User: What surface of the target does this binder cover?

Model: It covers a mostly helical face of Mini-ribonuclease 3 from Bacillota, where small nonpolar side chains lie among charged ones. All structures and outcomes here are computed, and none comes from a binding measurement.

User: The target sequence is: MSELPSSLALAYLGDAVLEIYVRHRLVTAGPAPVRDLHRATAARVSAVAQAAVWDKLAPELTAEEAAVARRARNAHPAHAPRGARPEHHLSTALEAFLGYLYLRGEHERLATLLTGSGINFPKFFSQLRRRTNQPGIGR

The starting 90-residue minibinder, our first baseline, is: SSKRYRWLRKMTRLIEIGNKNYDNFSPKLKKAFKALAGLFVAGVPKTPEEIEEQIKALKELAELLEKELGDNPDAKEMVKLAEEIIEILQ

Co-folded model of the target and the binder:
């Protein structure tokens, strides 16, 4: 990727990254009715919750990563609600940052930054890729 | 049902009510609720340190809710849920 996707495109991707991460954790934590899993997911990915995650992550960013997030935080979608809460801008920053890391293949970085959530998502993908490349052993 | 499932249901309900009322929270209460919402993203606390962090956040939230919104029915439910979650975690 020689050019960075738009902030909104990065956030579009990062929304899915965060969603799969949260759902993975909920599904593997034990049995629950799907309705409760849906409600828990919605509560966990709310703008307020994402802003809180962002506040915890922001000090850990490199200068390049912070620039990506700042660009996304300052993006103004044409249909954004008038008077949008500060948390909405921070959730866009978080999502764009996650999308950025995902596109760059920074799965270990993602795992490190999100370890407090209990999902080792990038390590899982890294291990799967290494096993697939081993001669004579399938995985 | 399991301890984890009871935690999940109560935390989900607590965060739902808090999200509903967030715009009416004082800045201090917003900060306390936001801290708890971020910990919920992490899931069920597993280490003693994670458990203590969540209990501390729940106690701070409950104290502020009682002080600032004691007569509000949603705040009363949030306090009750916070106390129940603390019991589950201990």
């Amino acid at each position: 990727m020689s050019e960075l996707p738009s902030s909104l495109a990065l956030a579009y991707l990062g929304d899915a990254v965060l969603e799969i991460y949260v759902r993975h954790r909920l599904v593997t934590a034990g049995p629950a009715p799907v309705r409760d899993l849906h409600r828990a997911t919605a509560a966990r990915v709310s703008a307020v919750a994402q802003a809180a995650v962002w506040d915890k992550l922001a000090p850990e960013l490199t200068a390049e990563e912070a620039a990506v997030a700042r660009r996304a935080r300052n993006a103004h979608p044409a249909h954004a609600p008038r008077g949008a809460r500060p948390e909405h801008h921070l959730s866009t920053a978080l999502e764009a940052f996650l999308g950025y890391l995902y596109l760059r293949g920074e799965h270990e970085r993602l795992a490190t930054l999100l370890t407090g959530s209990g999902i080792n998502f990038p390590k899982f993908f890294s291990q799967l890729r290494r096993r697939t490349n081993q001669p004579g052993i399938g995985r | 049902s399991s301890k984890r499932y009871r935690w999940l249901r109560k935390m989900t309900r607590l965060i739902e009510i808090g999200n509903k009322n967030y715009d009416n929270f004082s800045p201090k209460l917003k900060k306390a609720f936001k801290a708890l919402a971020g910990l919920f993203v992490a899931g069920v606390p597993k280490t003693p340190e994670e458990i203590e962090e969540q209990i501390k956040a729940l106690k701070e939230l409950a104290e502020l809710l009682e002080k600032e919104l004691g007569d509000n029915p949603d705040a009363k439910e949030m306090v009750k849920l916070a106390e129940e979650i603390i019991e589950i975690l201990q």

Is it true that the binder change F40H would leave predicted binding unaffected?

Model: No, predicted binding rises. In binder helix 2, F40 rests against target A43 and R44, whereas H40 meets target K56. Binder T12 gains a hydrogen bond to target R44, although binder K34 and A37 lose some packing. The smaller, more polar ring may suit these charged surroundings better. This variant becomes the baseline.

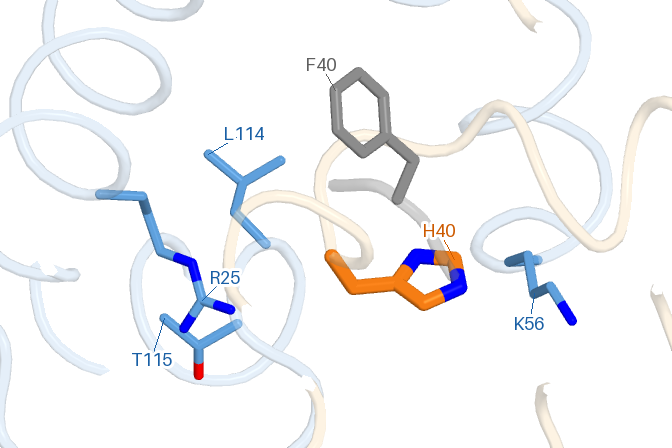
F40H near target R25 and K56, with the old binder overlaid on the new pose, the old side chain gray, the new orange and target residues blue. These views use one predicted model apiece and draw its polar contacts as dashes; only those that persist from model to model count as bonds in the text.

User: Does the variant with R9Q and H40Y lose computed affinity?

Model: Yes, much predicted affinity is lost. Binder Y40 leaves target K56 for A43 and R44 and hydrogen-bonds to the backbone of target A40, while binder T12 loses its bond to target R44. Binder position 9 only grazes target D36 either way, so its contacts explain little.

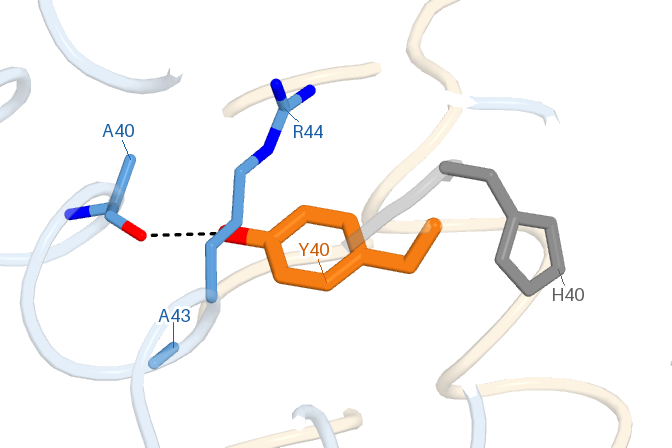
H40Y beside target A40, A43 and R44, with the old binder overlaid on the new pose.

User: Is the T12W variant predicted to bind less well than the baseline?

Model: Yes, far weaker binding is predicted. In binder helix 1, T12 fits against target R39 and A40 and hydrogen-bonds to R44. Tryptophan is probably too bulky for that space, though the variant cannot be placed reliably.

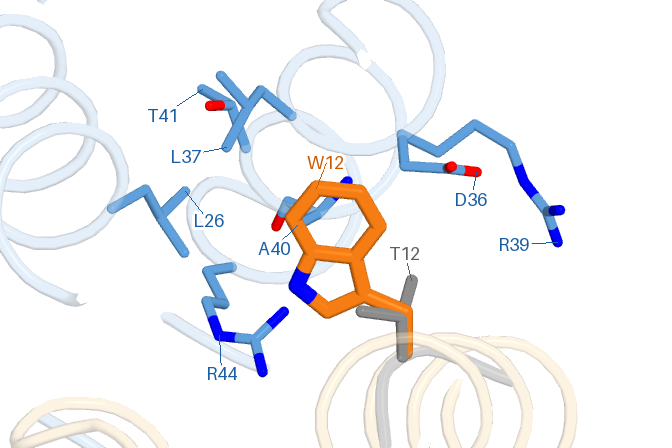
T12W overlaid on the earlier pose, near target R39, A40 and R44.

User: What consequence does G38N have for binding?

Model: Essentially none is predicted. In binder helix 2, G38 skims target A52 and V53, while asparagine reaches target K56. There seems to be room for a side chain, but the baseline keeps glycine.

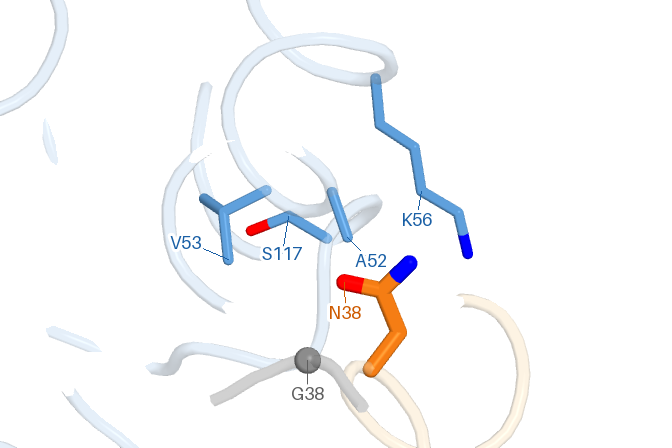
G38N beside target A52, V53 and K56.

User: Is it true that H40Y alone would leave modelled binding unaffected?

Model: No, predicted binding drops. Tyrosine again trades target K56 for A43, R44 and the A40 backbone, and binder T12 again loses its hydrogen bond. Histidine appears to fit better than either larger ring. The loss is smaller than with R9Q included, suggesting that R9Q carries a cost in that pairing.

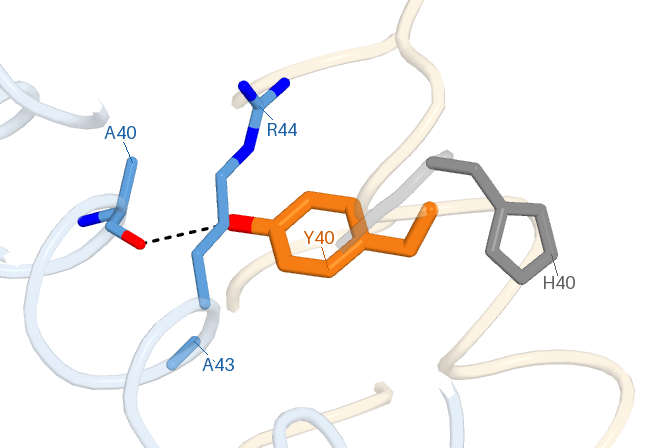
H40Y near target A40, A43 and R44, with the old binder overlaid on the new pose.

User: Does the variant with T12W and Y22M lose predicted affinity?

Model: Yes, computed affinity falls sharply, and no reliable pose emerges. Methionine replaces a helix 1 ring that lies against target V48 and E87. Since T12W is very damaging alone, this says little about Y22M.

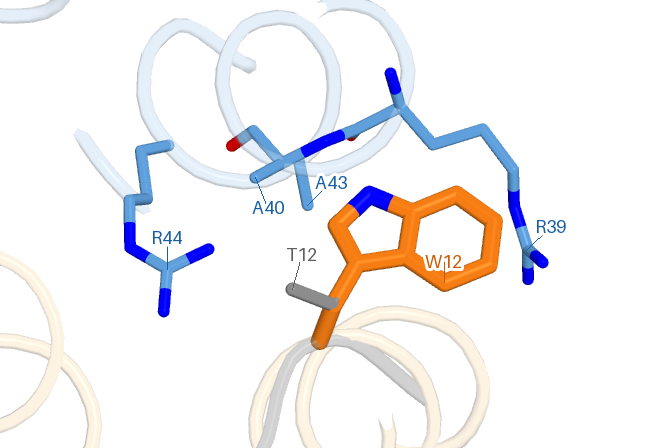
T12W overlaid on the earlier pose, beside target R39, A40, A43 and R44.

User: Is the variant with Y22R, D23E and K34R expected to bind less well than the baseline?

Model: Yes, weaker binding is expected. Binder R22 forms a salt bridge with target E87 but brings positive charge close to target R85, while binder E23 loses the bridge that aspartate makes to that arginine. Binder R34 preserves the bridge to target D55. The trouble plausibly lies around target R85, though no single change is isolated.

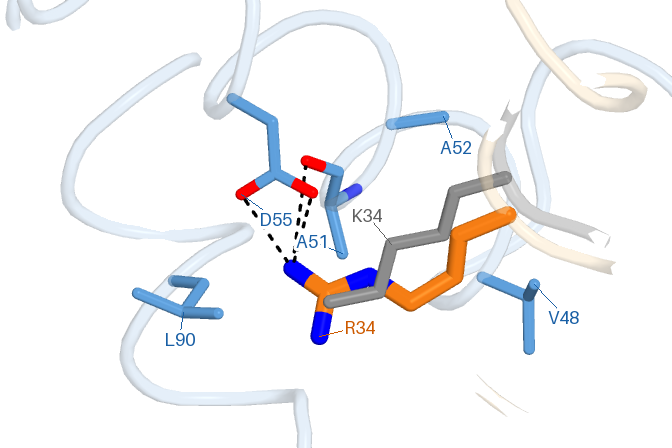
K34R beside target A51, A52 and D55.

User: What consequence do R9Q, E16L and K34Q have together?

Model: Modelled binding becomes much weaker. Salt bridges disappear between binder E16 and target R39, and between binder K34 and target D55. The leucine touches target A43 instead, and binder Q34 stays against target A52. Binder position 9 remains marginal, and binder R4 loses its hydrogen bond to the target A29 backbone. Neutral packing probably cannot replace the charge pairs, although R9Q may contribute too.

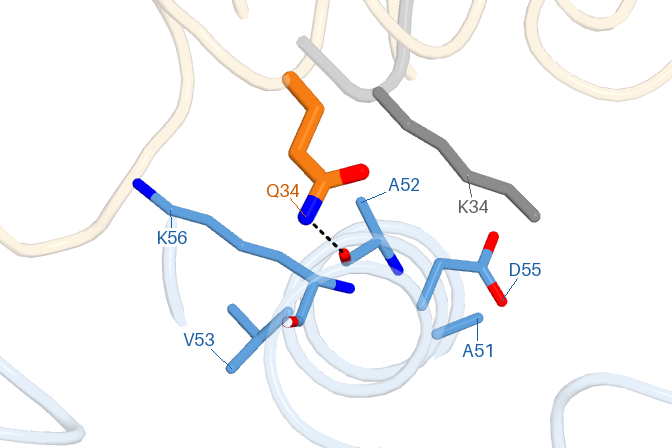
K34Q beside target A52 and D55.

User: Is it true that E16Y, K34H and L39Y would leave computed binding unaffected?

Model: No, predicted binding drops steeply. The same salt-bridging side chains are replaced, and binder L39, which contacts target V22, becomes bulkier. Either could hurt, but the pose is too uncertain to tell.

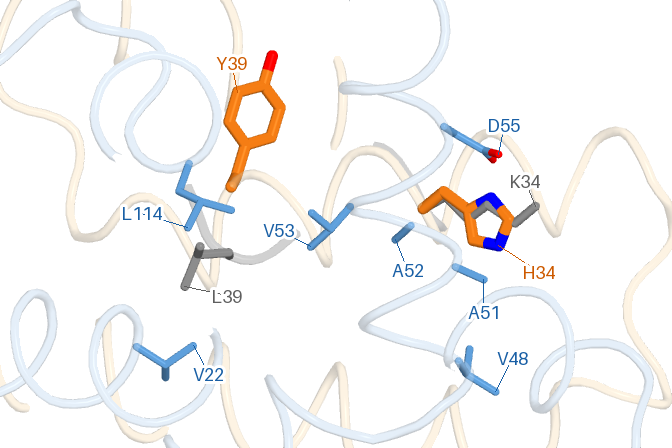
L39Y and K34H overlaid on the earlier pose, near target V22, A52 and D55.

User: Does the L8A variant lose modelled affinity?

Model: Yes, a large loss is predicted, with no dependable pose. In binder helix 1, L8 only brushes target L26, A32, A40 and R44, so its contacts understate its importance. Leucine may fill a hollow between them, or support the helix's position, in a way alanine cannot.

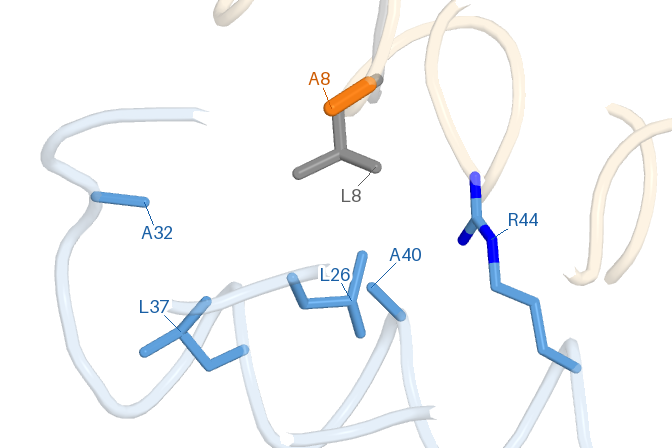
L8A among target L26, A32, A40 and R44.

User: Is weaker binding predicted for N19I with D23E?

Model: No, comparable binding is expected. In helix 1, binder N19 hydrogen-bonds to target S46 and the A43 backbone, and isoleucine substitutes nonpolar contact with that alanine. Binder E23 keeps the bridge to target R85 here, but approaches the like charge of target E87. Gains and losses may cancel, and the baseline stays.

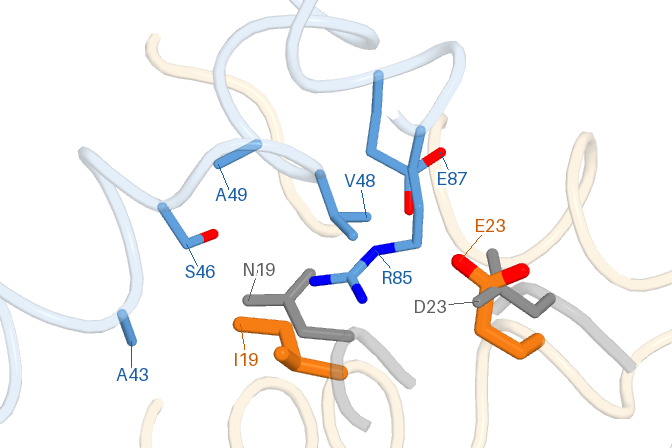
N19I and D23E near target A43, S46, R85 and E87.

User: What do Y5R, Y22F and A35D together do to binding?

Model: Predicted binding becomes stronger, and all three enter the baseline. The contacts do not explain why. Binder R5 keeps target P33 but loses tyrosine's contacts with target A32 and D36. Binder F22 still lies against target V48 and E87, and binder position 35 gives up a faint contact with target K56.

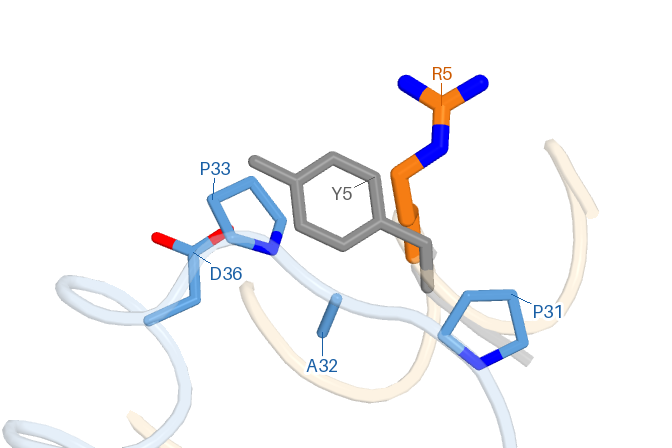
Y5R beside target A32, P33 and D36.

User: Is it true that N19I, F22Y and K28S would leave predicted binding unaffected?

Model: No, computed binding drops. Binder I19 again forfeits the hydrogen bonds to target A43 and S46, while binder Y22 adds one to target E87. Binder position 28 has no lasting target contact either way. N19I is tolerated alongside D23E, so the loss cannot simply be assigned to it.

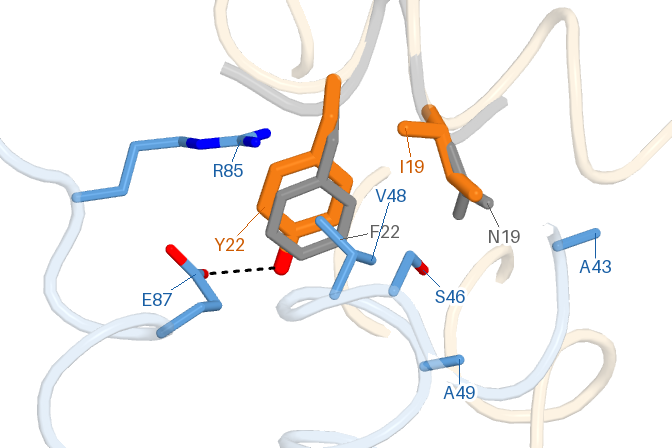
N19I and F22Y near target A43, S46, V48 and E87.

User: Does the variant with R5Y and F33L lose computed affinity?

Model: No, it gains predicted affinity and becomes the baseline. Restored binder Y5 spreads across target A32, P33 and D36, hydrogen-bonding to the aspartate, while binder position 33 releases target V48. The pose shifts, bringing binder L8, K34 and A37 against target L26, V48 and A49, respectively. That packing may outweigh the hydrogen bonds lost from binder T12 to target R44 and from binder N19 to target A43, but neither change can take sole credit.

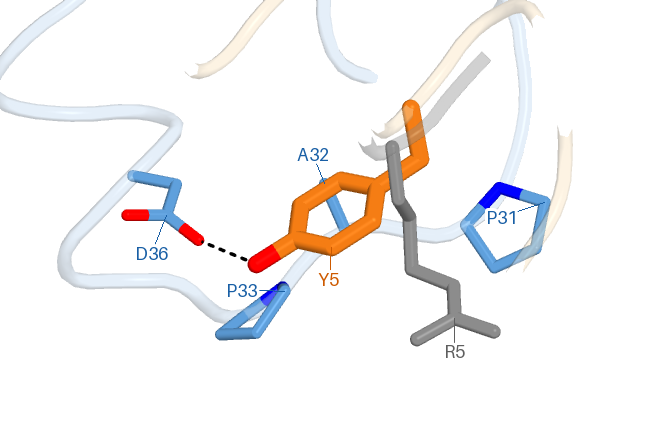
R5Y beside target A32, P33 and D36, with the old binder overlaid on the new pose.

User: Is the variant with V41F and E60K expected to bind less well than the baseline?

Model: Yes, far weaker binding is expected. In helix 2, binder V41 nestles against target R44 and V53 and makes a backbone hydrogen bond to target R25. Phenylalanine loses these contacts, and the pose shifts, separating binder L8 from target L26. Binder position 60, in helix 3, has no stable target contact, so an oversized ring is the likelier cause.

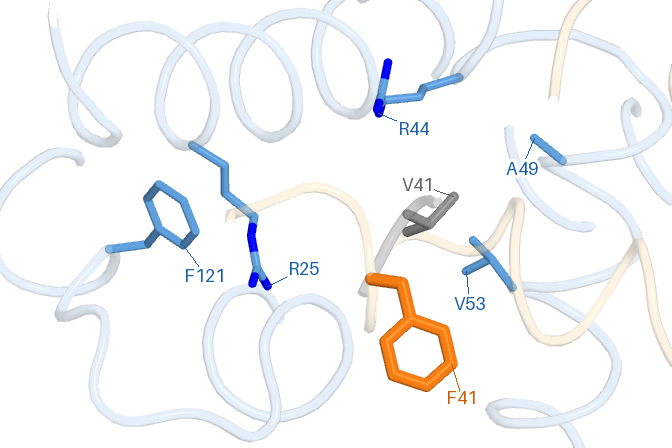
V41F near target R25, R44 and V53.

User: What consequence does F22Y with G38Y have?

Model: Predicted binding is about the same, so the baseline stands. Binder Y22 retains target V48 and E87. Binder Y38 reaches across target A52, V53, K56, I119 and F121, while binder K34 loses target V48. As with G38N, covering more surface here brings no evident benefit.

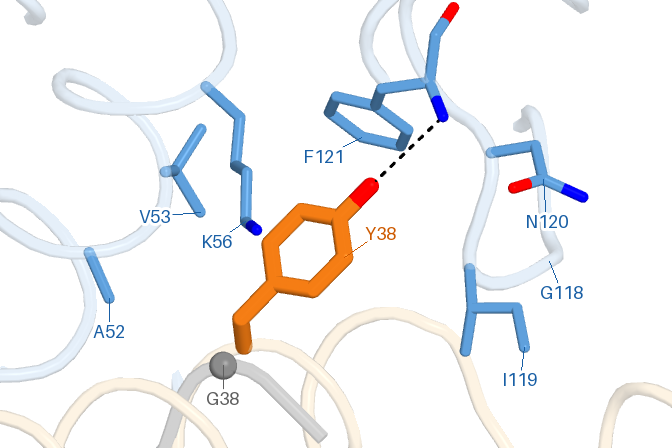
G38Y among target A52, V53, K56, I119 and F121.

User: Is it true that F22Y, A37R and E53P would leave predicted binding unaffected?

Model: No, modelled binding drops greatly, and the pose is unresolved. Binder A37 sits against target A49, where arginine may not fit. Binder E53 only grazes target F125, but proline could disrupt binder helix 3. These possibilities cannot be separated.

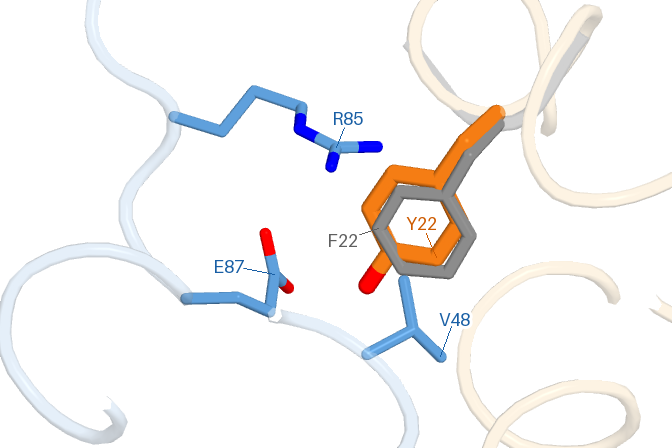
F22Y overlaid on the earlier pose, near target V48, R85 and E87.

User: Does the variant with V41I and E53A lose computed affinity?

Model: Yes, the predicted loss is large. Binder I41 keeps only a faint contact with target R44, and binder A53 no longer reaches target F125. The pose shifts, and despite some new hydrogen bonds, binder L8, K34 and H40 lose packing. The resemblance to V41F suggests a tight space around valine, though E53A may also matter.

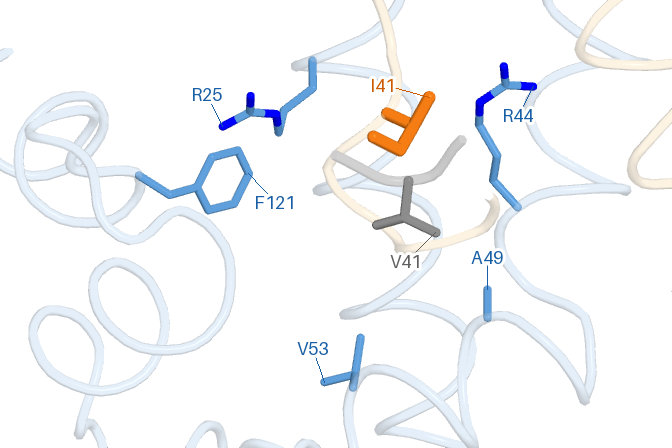
V41I near target R25, R44 and V53.

User: Which design is best overall?

Model: The baseline reached with R5Y and F33L has the best predicted binding, far better than the start, with a confidently modelled interface. Its net changes are Y22F, F33L, A35D and F40H.

Its sequence is: SSKRYRWLRKMTRLIEIGNKNFDNFSPKLKKALKDLAGLHVAGVPKTPEEIEEQIKALKELAELLEKELGDNPDAKEMVKLAEEIIEILQ

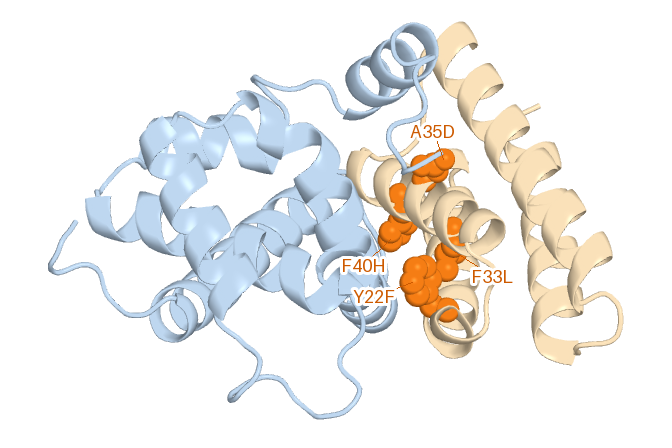
The final complex, with the target pale blue, the binder pale orange and side chains that differ from the start as orange spheres.

User: What does this target want from a binder?

Model: The predictions favor two helices with closely fitting side chains, flanked by charge pairs. On binder helix 1, that means tyrosine at 5 over target A32, P33 and D36, leucine at 8 against target L26, compact threonine at 12 against target R39 and A40, and an aromatic ring at 22 beside target V48. Binder R4 and N19 add hydrogen bonds.

On binder helix 2, they favor alanine at 37 facing target A49, histidine at 40 by target R44, and valine at 41 against target R44 and V53. Binder E16, D23 and K34 supply opposite charges for target R39, R85 and D55, respectively.

The predictions argue most directly against alanine at binder position 8, tryptophan at 12 and larger rings at 40. Combined changes also caution against removing the salt bridges, enlarging binder positions 37 or 41, or replacing binder E53.